# An antibody against an acidic, tyrosine-rich surface

A surface that mixes carboxylates with aromatic rings makes conflicting demands. Its rings offer hydrophobic contact, but covering them risks stripping water from neighbouring acids, which then need polar partners. An antibody Fv faced this problem on a DUF3791 domain-containing protein from Eggerthellaceae, at a site built from helices and loops. All structures and binding effects here are model predictions, and experiments might show otherwise.

Target sequence: MSEIERRKIDFSVFLLHRLSDRFERPAAHLYRELEPAKVFEGYVIPYYDVLHTLGEEYLVEDVIAYARNRGVML

Starting antibody: VH: EVQLVESGGGLVQPGGSLRLSCAASGFNFSRSYIHWVRQSPGKGLEWVARIYVGFDIIRYADSVKGRFTISADTSKNTAYLQMNSLRAEDTAIYYCSRRDVSAGGALGYWGQGTLVTVSS VL: DIQMTQSPILLSASVGDRVTITCRASQDISNNLAWYQQRTNGSPRLLIYSASSLQSGVPSRFSGSRSGTDFTLTISSLQPEDIADYYCQQIWSSAFTFGAGTKVEIK

Numbering is sequential along each chain. Antibody residues are marked heavy or light, and unmarked residues belong to the target.

In the starting model, heavy CDR-H2 lay against Tyr43, Tyr47 and Tyr66, while heavy Tyr33, heavy Arg50 and light CDR-L3 gathered around Tyr58. Heavy Arg31, Arg50 and Arg59 paired with Asp49, Asp62 and Glu61, respectively. Each trial was built on the best design so far and compared with it.

## The CDR-H2 contact with Tyr43 and Tyr66

Carrying heavy Ile57Lys, the antibody was predicted to bind far worse than the starting design. The isoleucine had rested against Tyr43, Asp62 and Tyr66, and the variant could not be placed reliably on the target. A lysine near an aspartate may look attractive, but this spot probably suited compact hydrocarbon better than a charge that is costly to bury.

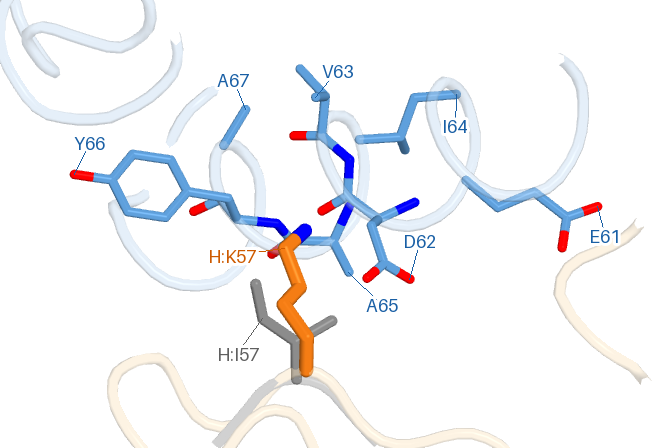
Heavy Ile57Lys overlaid on the earlier pose near Asp62 and Tyr66, with the old side chain gray, the new one orange and target residues blue. Throughout, dashed lines are the polar contacts of just the one model drawn; a bond that most other predictions lack is treated as absent in the text.

## Around Thr53 and Tyr58

Under heavy Gly104His, the modelled interaction was disfavoured. The glycine, in CDR-H3, had only grazed Thr53, and no dependable binding geometry emerged with histidine. The loop may have needed glycine's small size or backbone freedom.

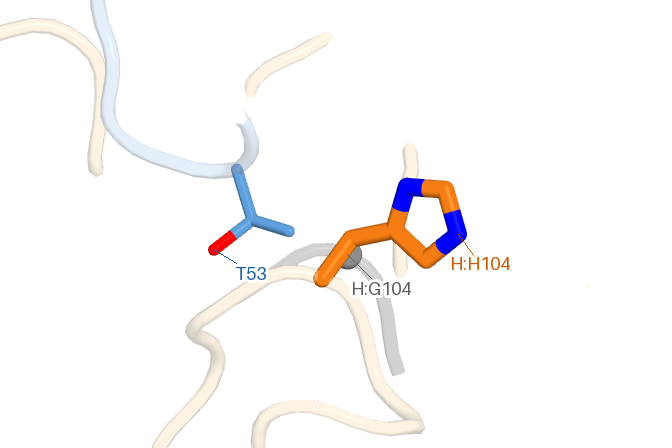
Heavy Gly104His beside Thr53.

For heavy His35Lys, predicted binding deteriorated. The histidine had made marginal contact with Tyr58, and the variant's placement was uncertain. This position usually lies near the junction of the antibody's two domains, where a charged amine could be hard to accommodate.

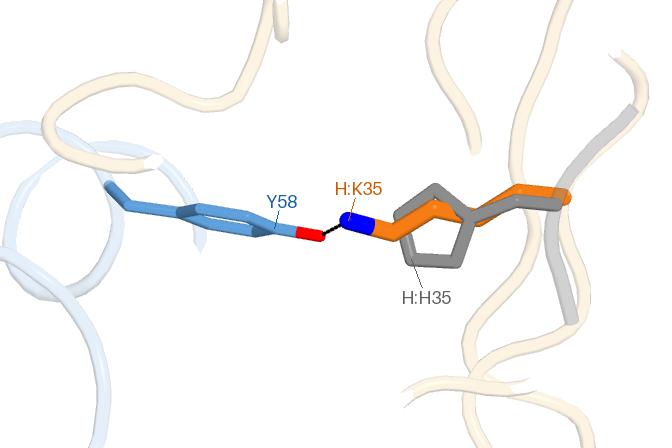
Heavy His35Lys beside Tyr58.

With light Ile91Ser, the model's verdict was better binding, and the substitution was kept. Serine, like isoleucine, only skimmed Gly55 and Tyr58, so the contacts did not explain the gain. A smaller side chain may have eased crowding within CDR-L3.

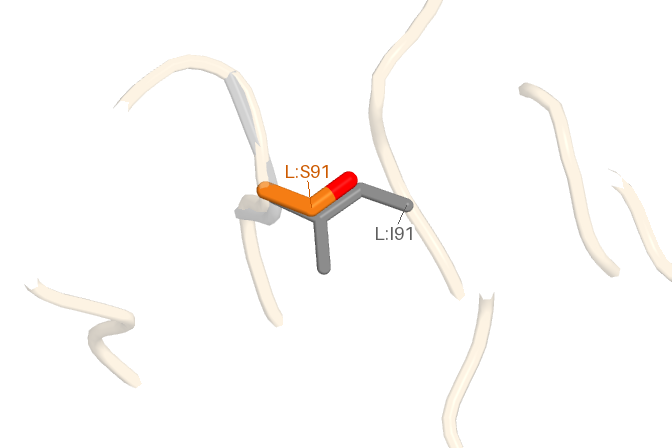
Light Ile91Ser, with no target residue close enough to be drawn.

## CDR-H3 and the floor of the site

Carrying heavy Ser102Gly, the antibody was expected to bind better, and this change was also carried forward. Neither residue made lasting contact with the target. Any benefit was presumably indirect, perhaps from letting the loop turn more easily.

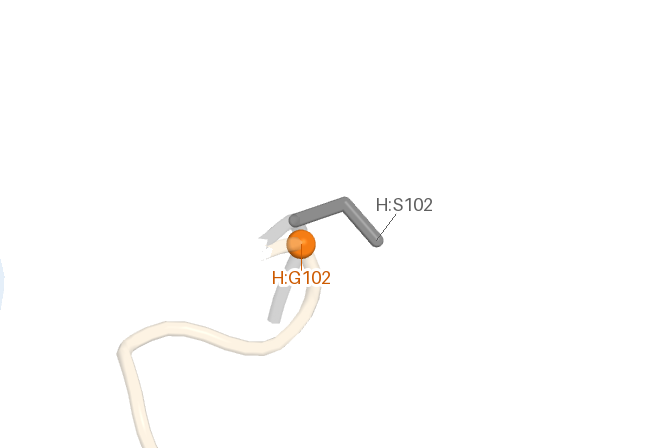
Heavy Ser102Gly, with no target residue within drawing range.

Under heavy Arg99Gln, the computed interaction was favoured, giving a new best design so far. Arginine had hydrogen-bonded to the Val50 backbone and to both backbone and side chain of Thr53, and had leaned on Leu54. Glutamine instead lay against Tyr58 and hydrogen-bonded to it. Meanwhile light Asn32 bonded to the Thr53 backbone and light Trp92 reached Gly55, though heavy Tyr33 left Leu54. The arginine had lacked a salt bridge to the target, so a neutral amide plausibly supplied polar contact at a lower cost in desolvation.

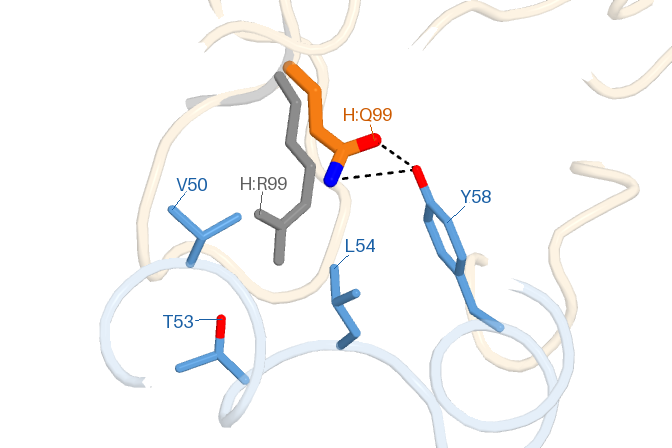
Heavy Arg99Gln among Val50, Thr53, Leu54 and Tyr58.

## Asp62 and the surrounding tyrosines

For heavy Arg50Tyr/Ile57Phe/Val101Pro together with light Phe96Tyr, predicted binding deteriorated sharply. Previously, heavy Arg50 had formed a salt bridge with Asp62, heavy Ile57 had met Asp62 and Tyr66, and heavy Val101 had touched Val50. Heavy Arg50 and light Phe96 had both contacted Tyr58. The variant found no credible pose. Removing the partner of Asp62 while adding bulky rings was a plausible cause, but no single substitution could be blamed.

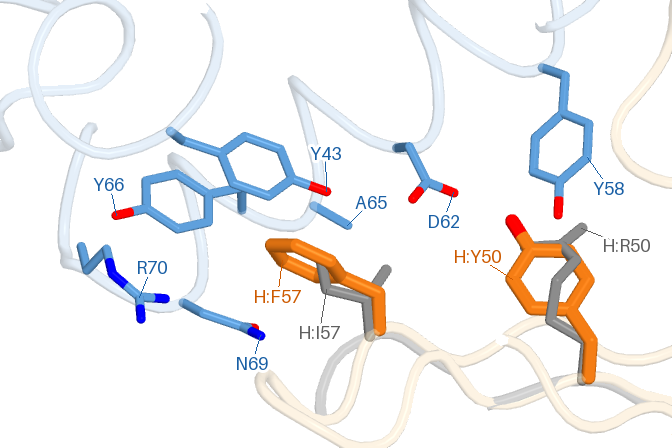
Heavy Ile57Phe and Arg50Tyr overlaid on the earlier pose, near Tyr43, Tyr58, Asp62 and Tyr66.

Heavy Tyr52Phe came out as a better binder in the model and was retained. Without its hydroxyl, the ring exchanged contact with Tyr43 for contact with Tyr47. Heavy Tyr33 gained a hydrogen bond to Tyr43 and returned to Leu54, and heavy Arg31 regained its salt bridge with Asp49, while light Ser94 lost a backbone hydrogen bond to Glu61. The hydroxyl had made no hydrogen bond to the target, so removing it probably let the ring settle into nonpolar surroundings.

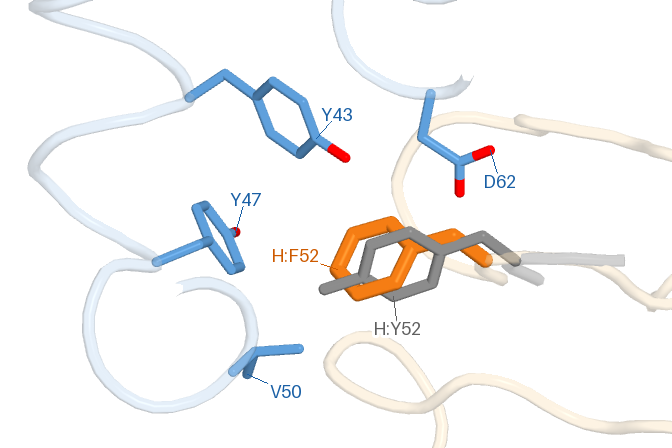
Heavy Tyr52Phe among Tyr43, Tyr47, Val50 and Asp62.

## The rim of the interface

Carrying heavy Asp56Ser, the antibody was predicted to bind like the best design so far, which stayed in place. The aspartate's backbone had hydrogen-bonded to Asn69, whereas serine only brushed that residue. Neither the bond nor the negative charge appeared essential.

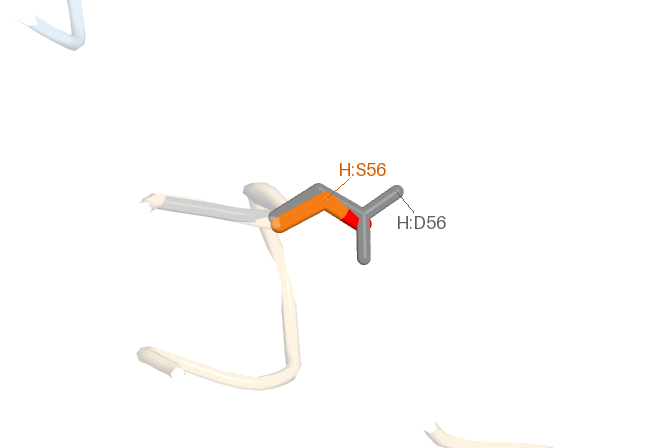
Heavy Asp56Ser, with no target residue near enough to appear.

Under light Asn32Ile, the computed interaction was essentially unaffected, and asparagine was kept. Isoleucine preserved contact with Gly55 but could not hydrogen-bond to the Thr53 backbone. That bond may have been worth little more than the bonds to water it replaced.

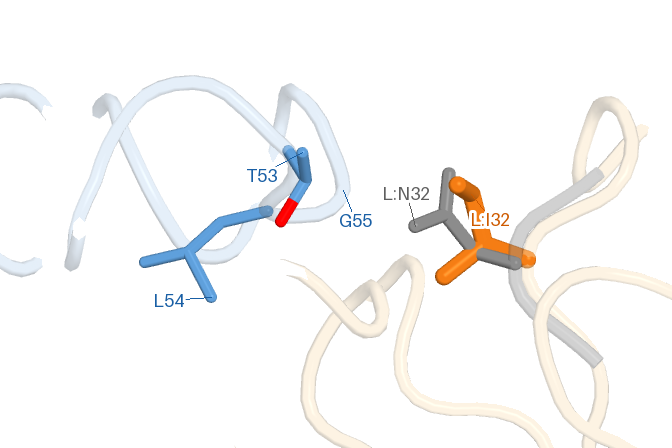
Light Asn32Ile beside Thr53, Leu54 and Gly55.

## The cluster around Tyr58

For light Phe96Ile, predicted binding persisted about unchanged, and the substitution was not adopted. The phenyl ring had lain against Tyr58, while isoleucine made no stable target contact. Heavy Arg50 also stopped leaning on Tyr58 and heavy Tyr33 lost its bond to Tyr43, but heavy Arg31 gained one to the Pro46 backbone. This aromatic contact seemed dispensable.

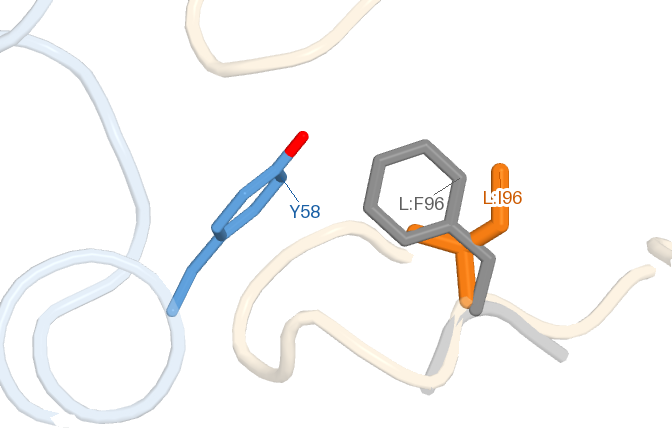
Light Phe96Ile beside Tyr58.

Heavy Tyr33Phe/Phe55Trp/Ile57Met combined with light Ser93Gly bound far worse in the model. Heavy Tyr33 had hydrogen-bonded to Tyr43 and Asp62, heavy Phe55 and Ile57 had shared Tyr43 and Tyr66, and light Ser93 had touched Glu57. The variant had no trustworthy placement. The missing hydroxyl or the reshaped hydrophobic pair could have been responsible, but their effects were not separated.

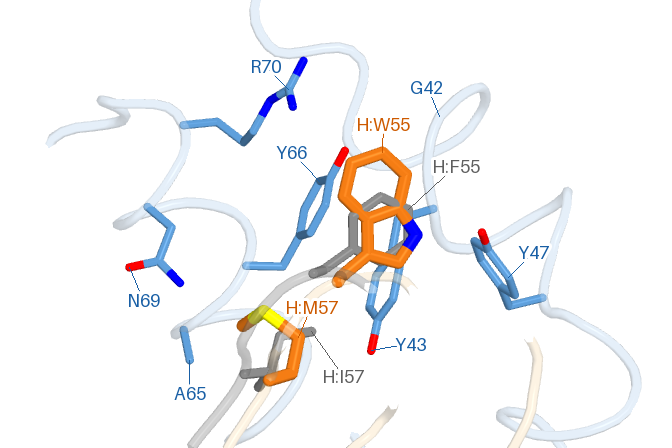
Heavy Phe55Trp and Ile57Met near Tyr43, Tyr47 and Tyr66.

Carrying heavy Tyr33Val alone, the antibody was expected to bind worse. Besides making its hydrogen bonds, tyrosine had spanned Val50, Leu54, Tyr58 and Asp62, whereas valine scarcely reached Tyr58. A new hydrogen bond from heavy Arg31 to Tyr47 and contact between heavy Phe52 and Val50 did not compensate. The position probably needed both the ring's reach and a donor for Asp62.

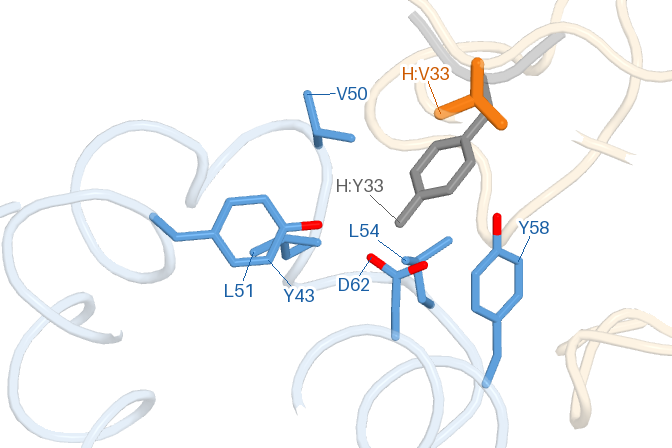
Heavy Tyr33Val among Tyr43, Val50, Leu54, Tyr58 and Asp62.

## From the Thr53 loop to Glu61

Under heavy Gly104Leu, the modelled interaction was disfavoured. The glycine backbone had by now formed a hydrogen bond to Thr53, and leucine also bonded to that residue, backbone to backbone. Heavy Gly102 gained a bond to Thr53, and light Ser93 and Ser94 bonded to Glu61. However, heavy Tyr33 lost its bond to Tyr43, heavy Arg50 slipped from Tyr58, and heavy Val101 left Asp49. As with histidine, a large side chain here seemed to disturb the fit.

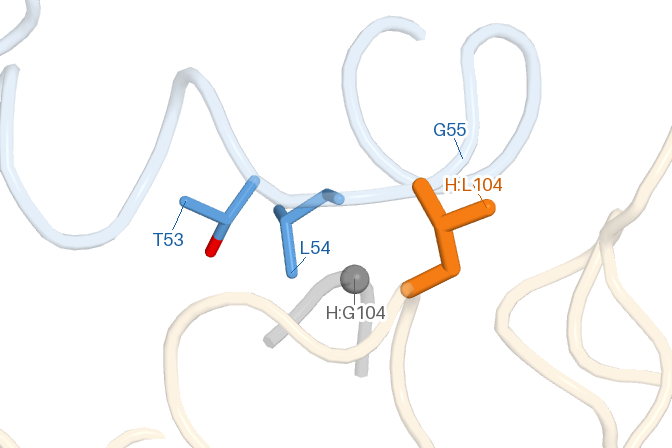
Heavy Gly104Leu beside Thr53, Leu54 and Gly55.

For light Trp92Arg, predicted binding stayed much the same, and tryptophan remained. Arginine gave up the indole's contacts with Gly55, Glu56 and Glu57 and formed no salt bridge, but kept the backbone-to-backbone hydrogen bonds to Glu57 and Tyr58. The bonds from heavy Tyr33 to Tyr43 and from light Asn32 to Thr53 lapsed. The main chain apparently mattered more here than the side chain.

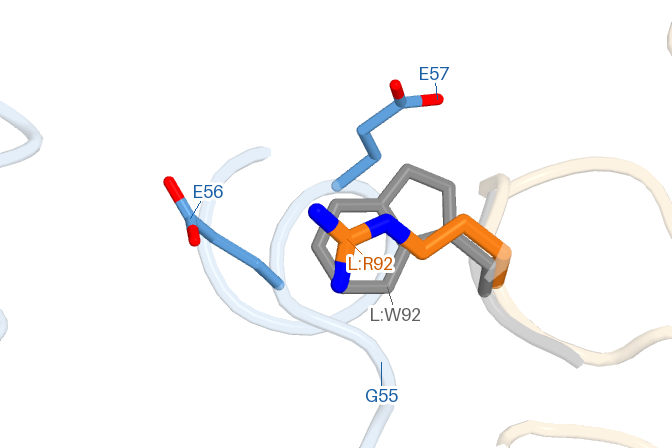
Light Trp92Arg beside Gly55, Glu56 and Glu57.

With heavy Arg59Tyr, the model again indicated similar binding, so nothing was carried forward. The salt bridge to Glu61 disappeared, tyrosine found no persistent partner, and heavy Tyr33 lost its bond to Tyr43. Ion pairs accessible to water often contribute little, which may have been the case here.

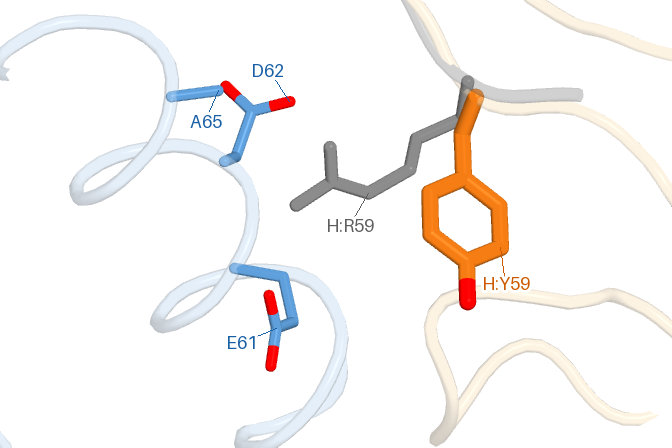
Heavy Arg59Tyr near Glu61, Asp62 and Ala65.

Carrying heavy Gly105Asp, the antibody was predicted to bind worse. Where glycine had hardly met Leu54, aspartate pressed against it and hydrogen-bonded to the Gly55 backbone. Hydrogen bonds were lost from heavy Tyr33 to Tyr43, heavy Arg50 to Tyr58 and light Asn32 to Thr53. A carboxylate beside a leucine, on an already acidic surface, probably cost more than its new contacts returned.

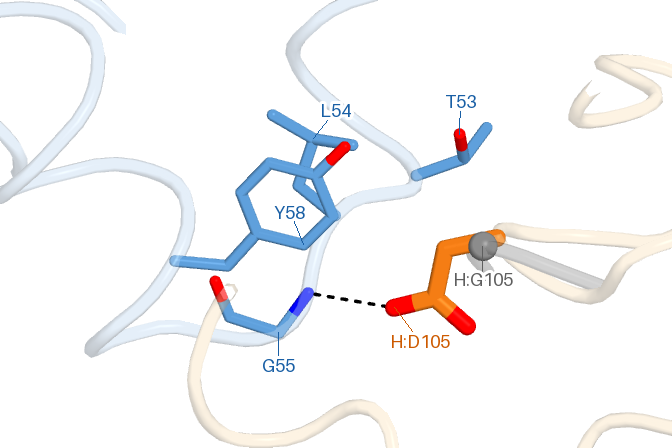
Heavy Gly105Asp near Thr53, Leu54, Gly55 and Tyr58.

## The Tyr47 and Asp49 edge

Under heavy Val53Ile/Gly54Ala/Asp100Leu/Val101Thr, the computed interaction was favoured, and the set was kept. Heavy positions 53 and 100 made no regular target contact before or after. Heavy Ala54 newly grazed Tyr47, and heavy Thr101 lay against Asp49 as valine had. Heavy Arg31 bonded to the Pro46 backbone, heavy Phe52 reached Val50, and the light Ser94 backbone bonded to Glu57. Heavy Tyr33 and Arg50 lost their hydrogen bonds to Tyr43 and Tyr58, respectively. Less negative charge or better loop support might explain the gain, but no substitution was tested alone.

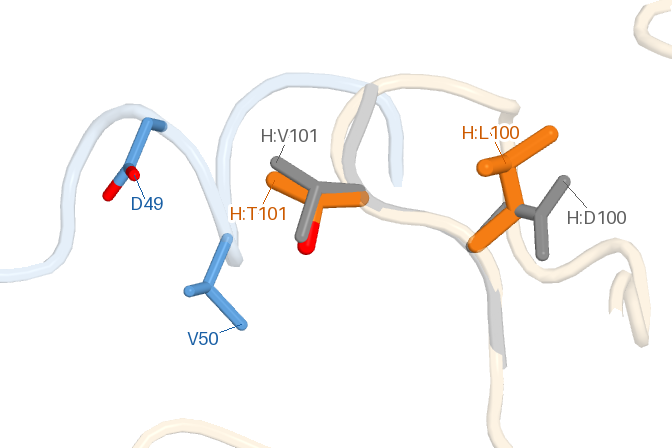
Heavy Val101Thr and Asp100Leu near Asp49 and Val50.

## The assembled interface

This last variant was the best overall, with a confidently modelled interface and far better predicted binding than the start. It carried heavy Tyr52Phe/Val53Ile/Gly54Ala/Arg99Gln/Asp100Leu/Val101Thr/Ser102Gly and light Ile91Ser.

Final antibody: VH: EVQLVESGGGLVQPGGSLRLSCAASGFNFSRSYIHWVRQSPGKGLEWVARIFIAFDIIRYADSVKGRFTISADTSKNTAYLQMNSLRAEDTAIYYCSRQLTGAGGALGYWGQGTLVTVSS VL: DIQMTQSPILLSASVGDRVTITCRASQDISNNLAWYQQRTNGSPRLLIYSASSLQSGVPSRFSGSRSGTDFTLTISSLQPEDIADYYCQQSWSSAFTFGAGTKVEIK

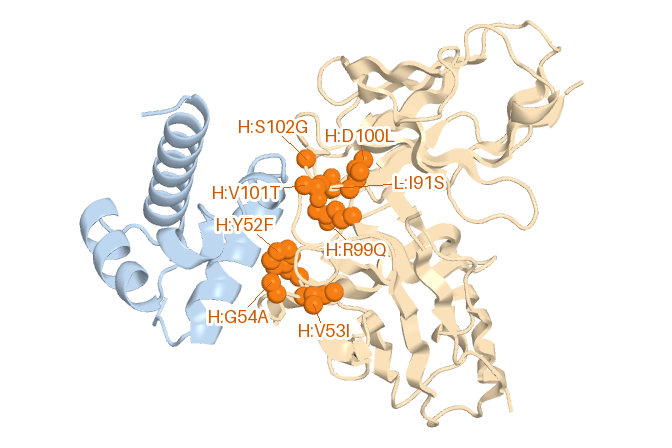
The final complex, with the target pale blue, the antibody pale orange and side chains that differ from the start shown as orange spheres.

## What the target asks of a binder

The predictions favoured nonpolar side chains against Tyr43, Tyr47 and Tyr66, supplied by heavy Phe52, Phe55 and Ile57. At the centre they favoured heavy Tyr33, covering Val50 and Tyr58 while hydrogen-bonding to Asp62, and neutral heavy Gln99 against Tyr58. Heavy Arg50 and Arg31 paired with Asp62 and Asp49 in the final model, although neither was tested alone.

Small residues were preferred at heavy 102, 104 and 105 and at light 91, with CDR-H3 meeting Thr53 through its backbone. Light 92 appeared to work mainly through backbone hydrogen bonds, and heavy 56 and 59 and light 32 and 96 each tolerated the replacement tried.

The predictions argued against lysine at heavy 35 or 57, a short side chain at heavy 33, bulk at heavy 104 and an acid at heavy 105. Every variant that replaced heavy Ile57 fared far worse, though only lysine was tried in isolation. Despite the target's acidity, no substitution that introduced a positive charge improved predicted binding.